# Substitutions in a minibinder against a bacterial protein-tyrosine-phosphatase

The target is a bacterial protein-tyrosine-phosphatase.

Target sequence: MFNRILLVCVGNICRSPMAAALAASRWSSLQPSLVVESAGVSALVGSPADPLAQELMLERGIDISDHRARQLTAQMAHDFELILVMEGGHQRAVESLAPSARGRVFPLGKWGRFDVPDPYRRPREAFVEALELIERGLVDVEKRMGLAR

Starting binder sequence: SSELRRDLVRRFEESFERLVREGRLDEEQQRVGRAMIRFVRALHPIEVRAVSRFSEARIMNAFFFFDSAENFLRLVRLAVAWLEAEEQ

All structures and outcomes here are computational predictions, not assay measurements.

## R58T

With R58T in binder helix 4, computed binding goes up sharply from the starting design. R58 hydrogen-bonds to the backbone of target H78, but it also lies against target R104, bringing like charges together. T58 only brushes target R102, G103 and R104, so a short, neutral side chain probably suits this positive patch better.

Elsewhere, binder R24 gains contact with target M1, and binder N61 with target F106. Binder Q29 and F66 stop packing against target R144 and G103, respectively, and binder D67 loses its salt bridge to target K110. R58T is carried forward in the best design so far.

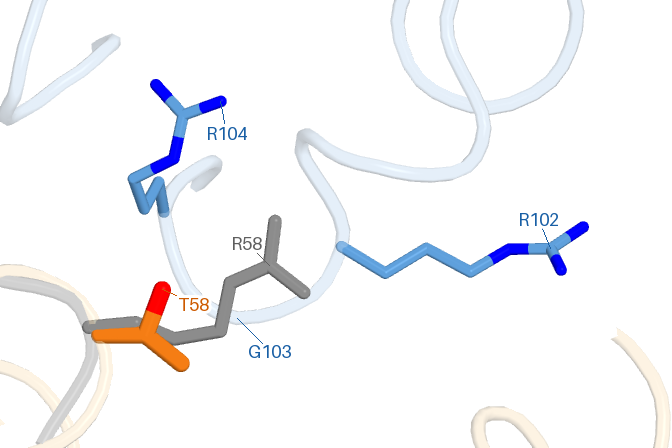
R58T near target R102, G103 and R104, with the old binder laid onto the new pose, the old side chain gray, the new one orange and target residues blue. Each close-up shows one of several predicted models, with close polar atoms joined by dashes; a bond that most other predictions lack is treated as absent in the text.

## N61G

N61G, also in helix 4, sends computed binding far below the best design so far. N61 rests against target F2 and F106 and hydrogen-bonds to the backbone of target E81. Glycine has no side chain for either role and can loosen a helix, which may be why the variant has no reliable predicted pose. N61 stays.

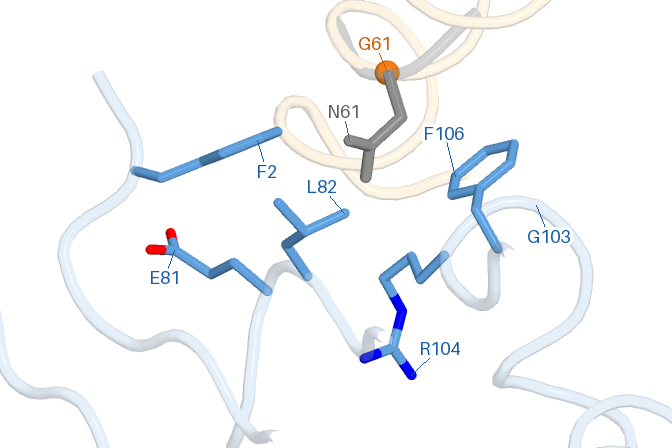
N61G laid onto the earlier design's pose, near target F2, E81 and F106.

## F65M

Computed binding drops steeply with F65M in helix 4. The F65 ring sits in a largely hydrophobic pocket formed by target L82, F106, W111, V141, R144 and M145. With methionine, the binder cannot be placed with confidence. A flexible chain, though still nonpolar, probably fills this pocket less well than a flat ring, and F65 is kept.

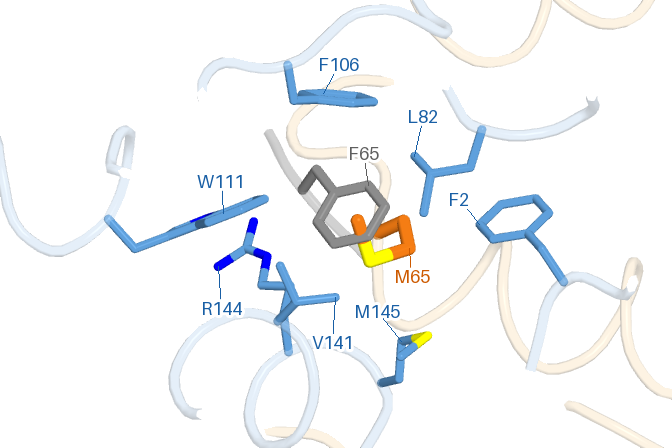
F65M among target L82, F106, W111, V141, R144 and M145.

## Q29K

The helix 2 substitution Q29K lowers computed binding greatly and is set aside. Q29 hydrogen-bonds to the backbone of target R144, whereas the lysine variant's pose is uncertain. Trading the neutral amide for a positive charge plausibly costs that bond and adds repulsion from nearby target arginines.

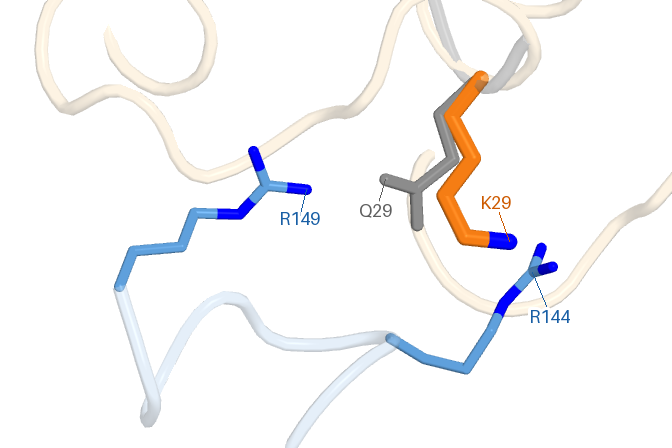
Q29K laid onto the earlier design's pose, beside target R144 and R149.

## M60F

M60F in helix 4 takes computed binding down by a wide margin. Both side chains lie against target M1 and F2, but binder R24 loses its contact with target M1 in the variant. The rigid ring may fit the start of the target chain less well than methionine, although so small a contact change hardly explains the size of the drop. M60 remains.

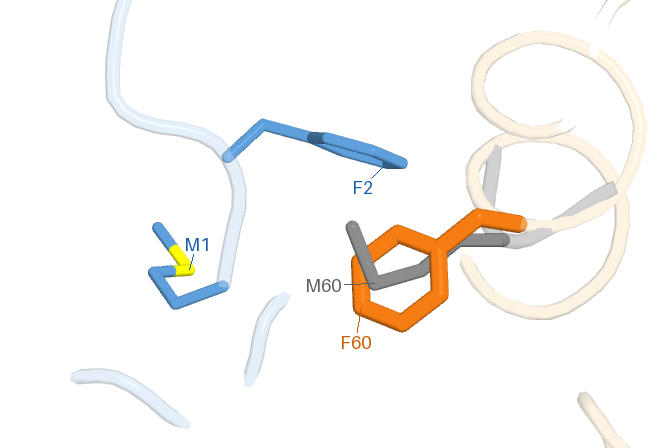
M60F next to target M1 and F2.

## L75F

In helix 5, L75F brings a large fall in computed binding. L75 nestles against target loop residues R102 and G103, and no dependable pose emerges with phenylalanine. The larger ring may be the wrong shape for a spot so close to the target backbone, so leucine is retained.

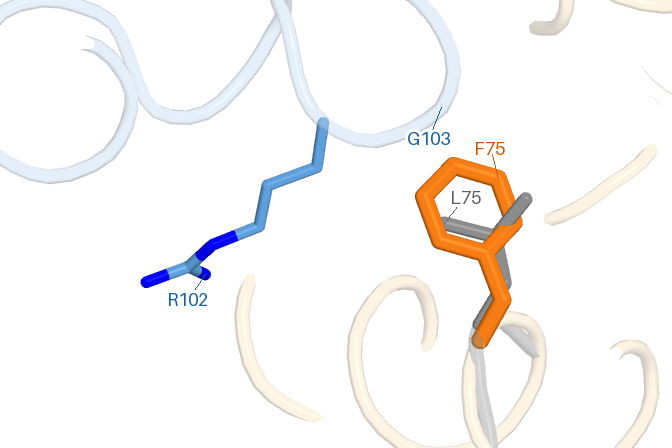
L75F laid onto the earlier design's pose, by target R102 and G103.

## M60E

Computed binding goes far down with M60E, and this helix 4 substitution is dropped. Where methionine covers the nonpolar target residues M1 and F2, glutamate leaves the binder's placement in doubt. Burying a carboxylate there is probably costly. Taken with M60F, this suggests that the position needs both flexibility and nonpolar character.

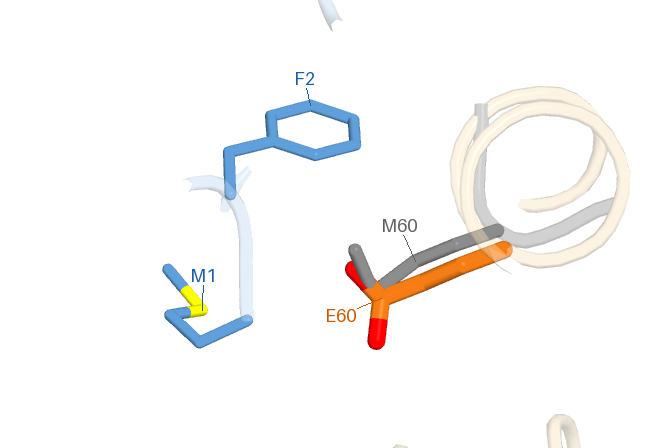
M60E laid onto the earlier design's pose, near target M1 and F2.

## L25W

With L25W in a binder loop, computed binding goes down. L25 only grazes target R149, and W25 instead grazes target R144. Binder F64 also loses its backbone hydrogen bond to target R144, suggesting that the bulky indole disturbs a useful neighboring interaction while adding little. The best design so far keeps L25.

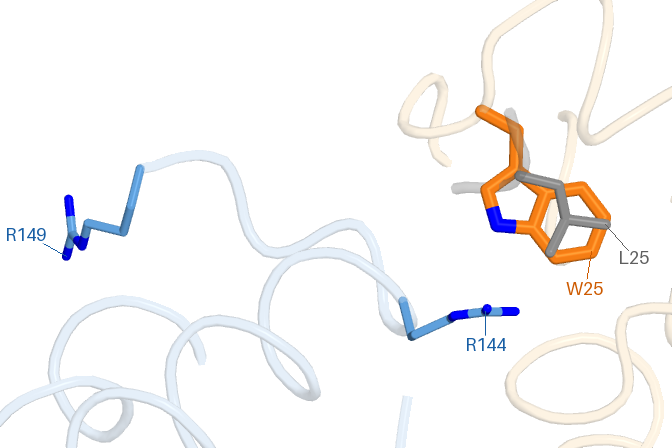
L25W with target R144 and R149.

## F65Y

F65Y adds just a hydroxyl to helix 4, and computed binding falls sharply. The binder adopts a different pose, with Y65 against target D79 and E81 instead of in the pocket around target F106 and W111. That pocket probably cannot accommodate a polar tip on the ring. Phenylalanine stays.

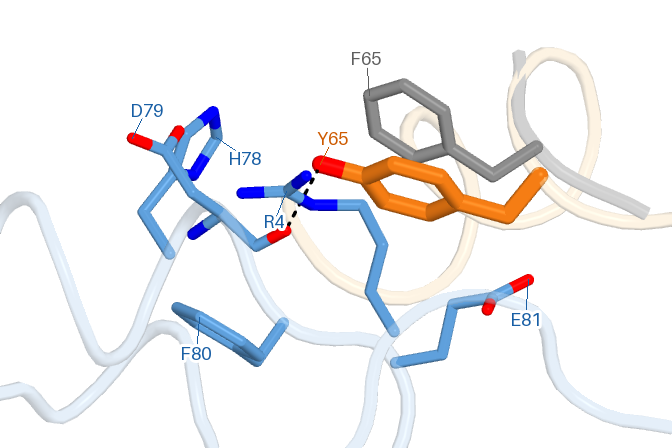
F65Y with the old binder laid onto the new pose, near target D79, F80 and E81.

## F65D

A large loss of computed binding follows F65D, which is also discarded. Aspartate is short and charged, a poor stand-in for a ring surrounded by target L82, F106, W111 and M145, and the variant has no trustworthy pose. Although target R144 offers a positive charge nearby, filling the pocket appears to matter more.

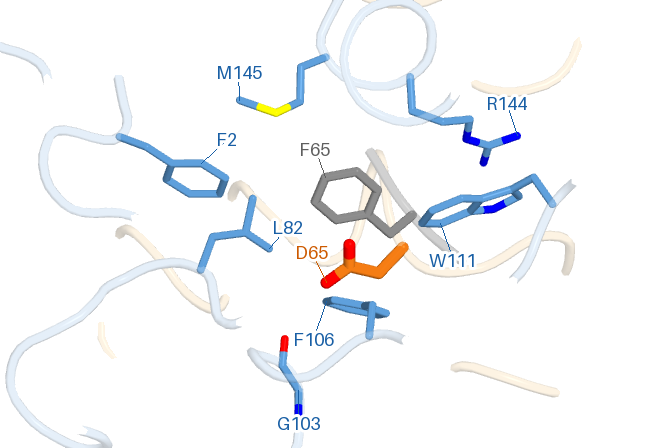
F65D laid onto the earlier design's pose, among target L82, F106, W111, R144 and M145.

## T58E

T58E in helix 4 drives computed binding steeply down. In place of threonine's light contact with target R102, G103 and R104, glutamate presses against R104 and forms a salt bridge with it. These contacts look favorable and do not explain the result. Since arginine and glutamate both fare much worse than threonine, the site may disfavor long, charged side chains of either sign. T58 is kept.

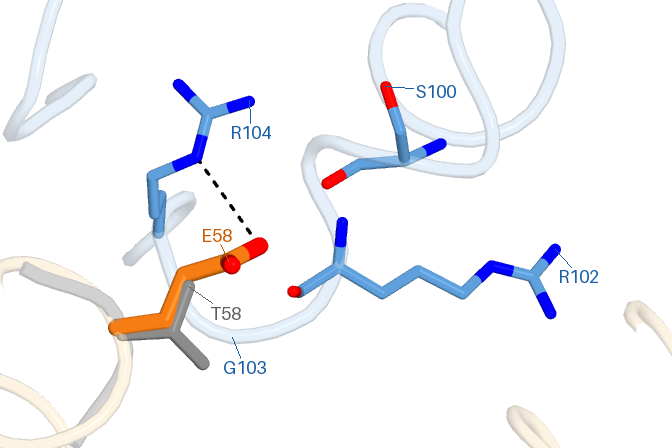
T58E beside target S100, R102, G103 and R104.

## N61Y

Computed binding is much lower with N61Y in helix 4. Tyrosine still meets target F2 and F106 and adds packing against target E81 and L82, but the hydrogen bond to the E81 backbone disappears. Binder F64 also loses contact with target F2. The added bulk apparently cannot make up for these losses, and N61 remains.

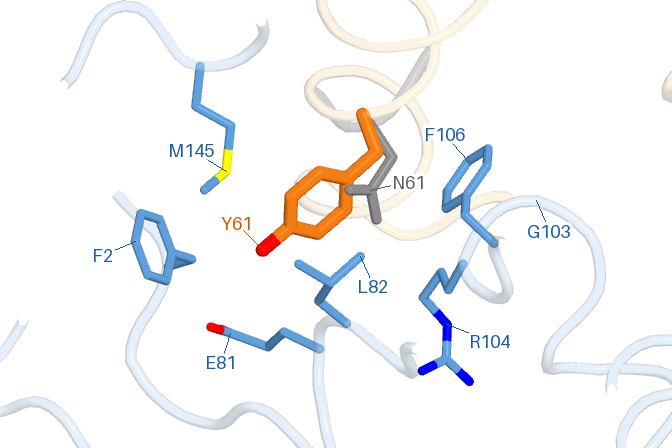
N61Y among target F2, E81, L82 and F106.

## N61H

N61H cuts computed binding heavily and is not adopted. The variant's pose is unreliable, so its contacts cannot be read. Histidine can form hydrogen bonds, but its ring may be unable to reach the target E81 backbone while fitting against target F2 and F106 as asparagine does. With the glycine and tyrosine results, this points to a need for the small amide.

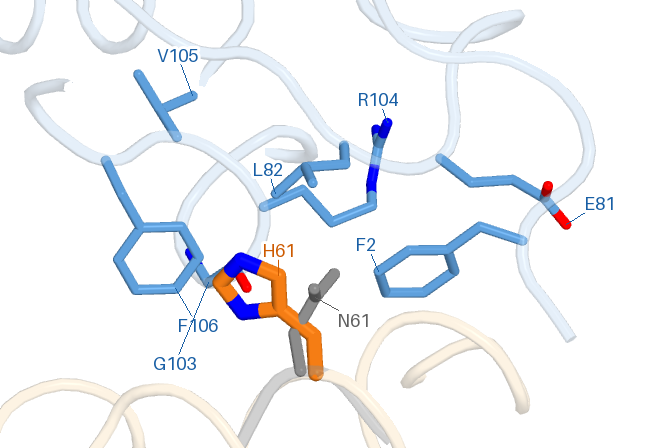
N61H laid onto the earlier design's pose, near target F2, E81 and F106.

## L75A

Shortening the helix 5 side chain through L75A makes computed binding plunge. Alanine probably cannot reach target R102 and G103 as leucine does, and no convincing pose is predicted. Both a smaller and a larger side chain fare badly, which suggests a close fit for L75, and it stays.

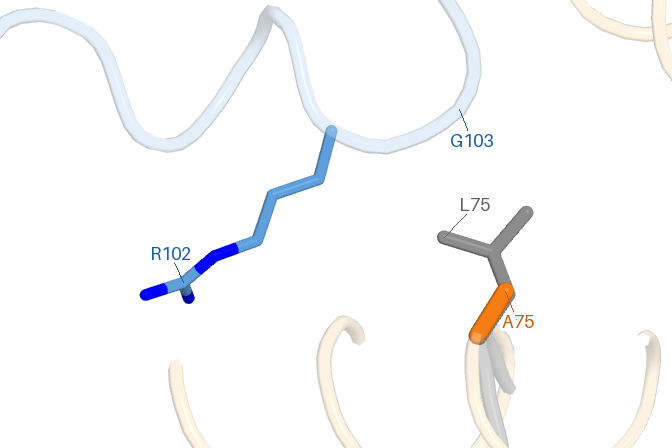
L75A laid onto the earlier design's pose, by target R102 and G103.

## D26T

The loop substitution D26T leaves computed binding essentially unchanged. D26 has only a glancing contact with target R149, and T26 makes no consistent contact with the target. The charge at this edge seems to contribute little, and the best design so far retains D26.

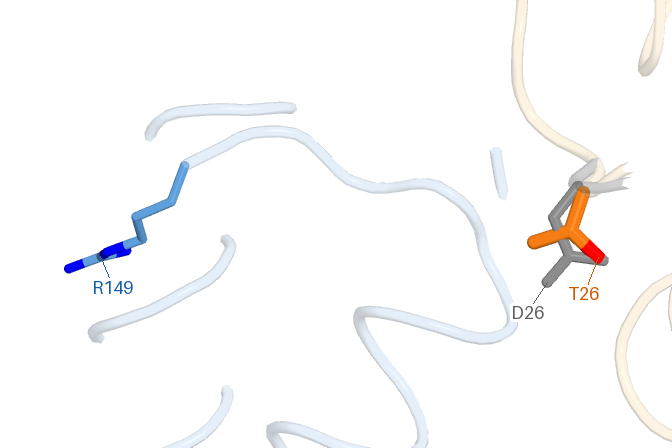
D26T near target R149.

## G23Q

Computed binding goes up with G23Q in the same binder loop. Glycine and glutamine alike only skim target R149, so the contacts do not account for the gain. Glutamine might restrict the loop's flexibility in a helpful way. G23Q joins R58T in the best design so far.

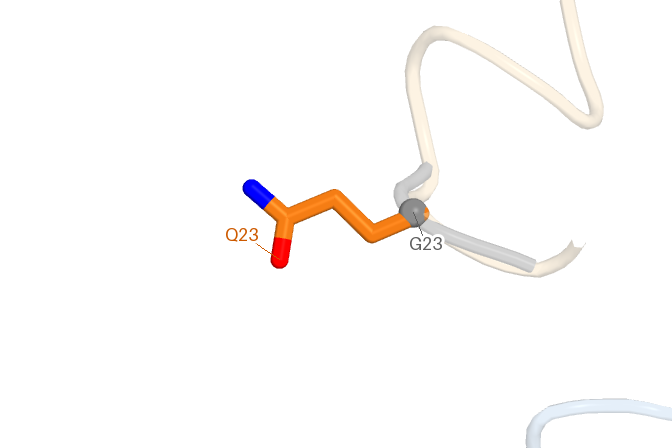
G23Q, with no target residue close enough to be drawn.

## N71E

N71E in helix 5 raises computed binding over the best design so far. N71 has no lasting contact with the target, while E71 forms a salt bridge with target K110. Binder D67 also regains its salt bridge to K110 and hydrogen-bonds to target W111, and binder F65 gains a backbone hydrogen bond with W111. The new charge pair probably steadies the polar rim of the hydrophobic pocket. N71E is carried forward.

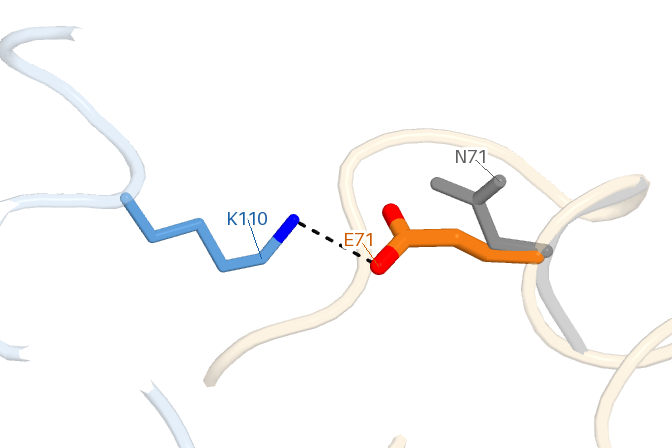
N71E beside target K110.

## R58T, G23Q and N71E together

The overall best design combines R58T, G23Q and N71E. Its computed binding is far above that of the starting design, and its interface is predicted with confidence.

Final binder sequence: SSELRRDLVRRFEESFERLVREQRLDEEQQRVGRAMIRFVRALHPIEVRAVSRFSEATIMNAFFFFDSAEEFLRLVRLAVAWLEAEEQ

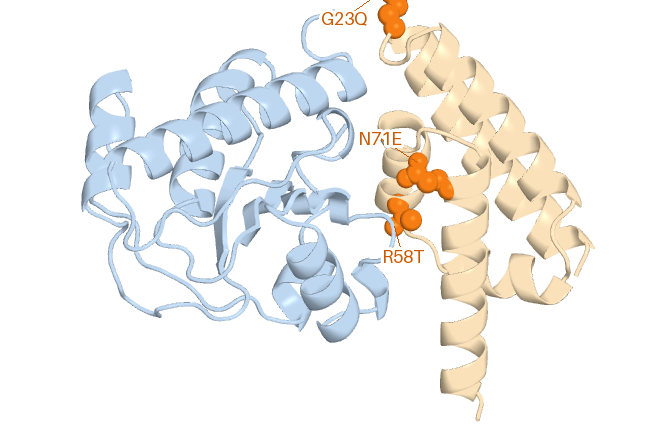
The whole final complex, with the target pale blue, the binder pale orange and the side chains changed by G23Q, R58T and N71E as orange spheres.

## What this target wants from a binder

The predictions favor a closely fitted core on binder helix 4. Position 65 calls for phenylalanine in the pocket lined by target L82, F106, W111, V141 and M145. Position 61 suits asparagine, which bonds to the target E81 backbone, and position 60 suits flexible, nonpolar methionine over target M1 and F2. At position 58, near target R104, small and neutral threonine is preferred.

Around that core, the predictions favor leucine at binder position 75 against target R102 and G103, and glutamine at 29 for the target R144 backbone. Acidic side chains suit the rim, where binder D67 pairs with target K110 and R144, and binder E71 with K110. Glutamine at binder position 23 also helps, for reasons that remain unclear.

On the binder, the predictions argue against polar or flexible replacements for F65, size changes at 61 or 75, a ring or an acid at 60, lysine at 29 and extra bulk at 25. They also disfavor long, charged side chains at 58, even one that forms a salt bridge.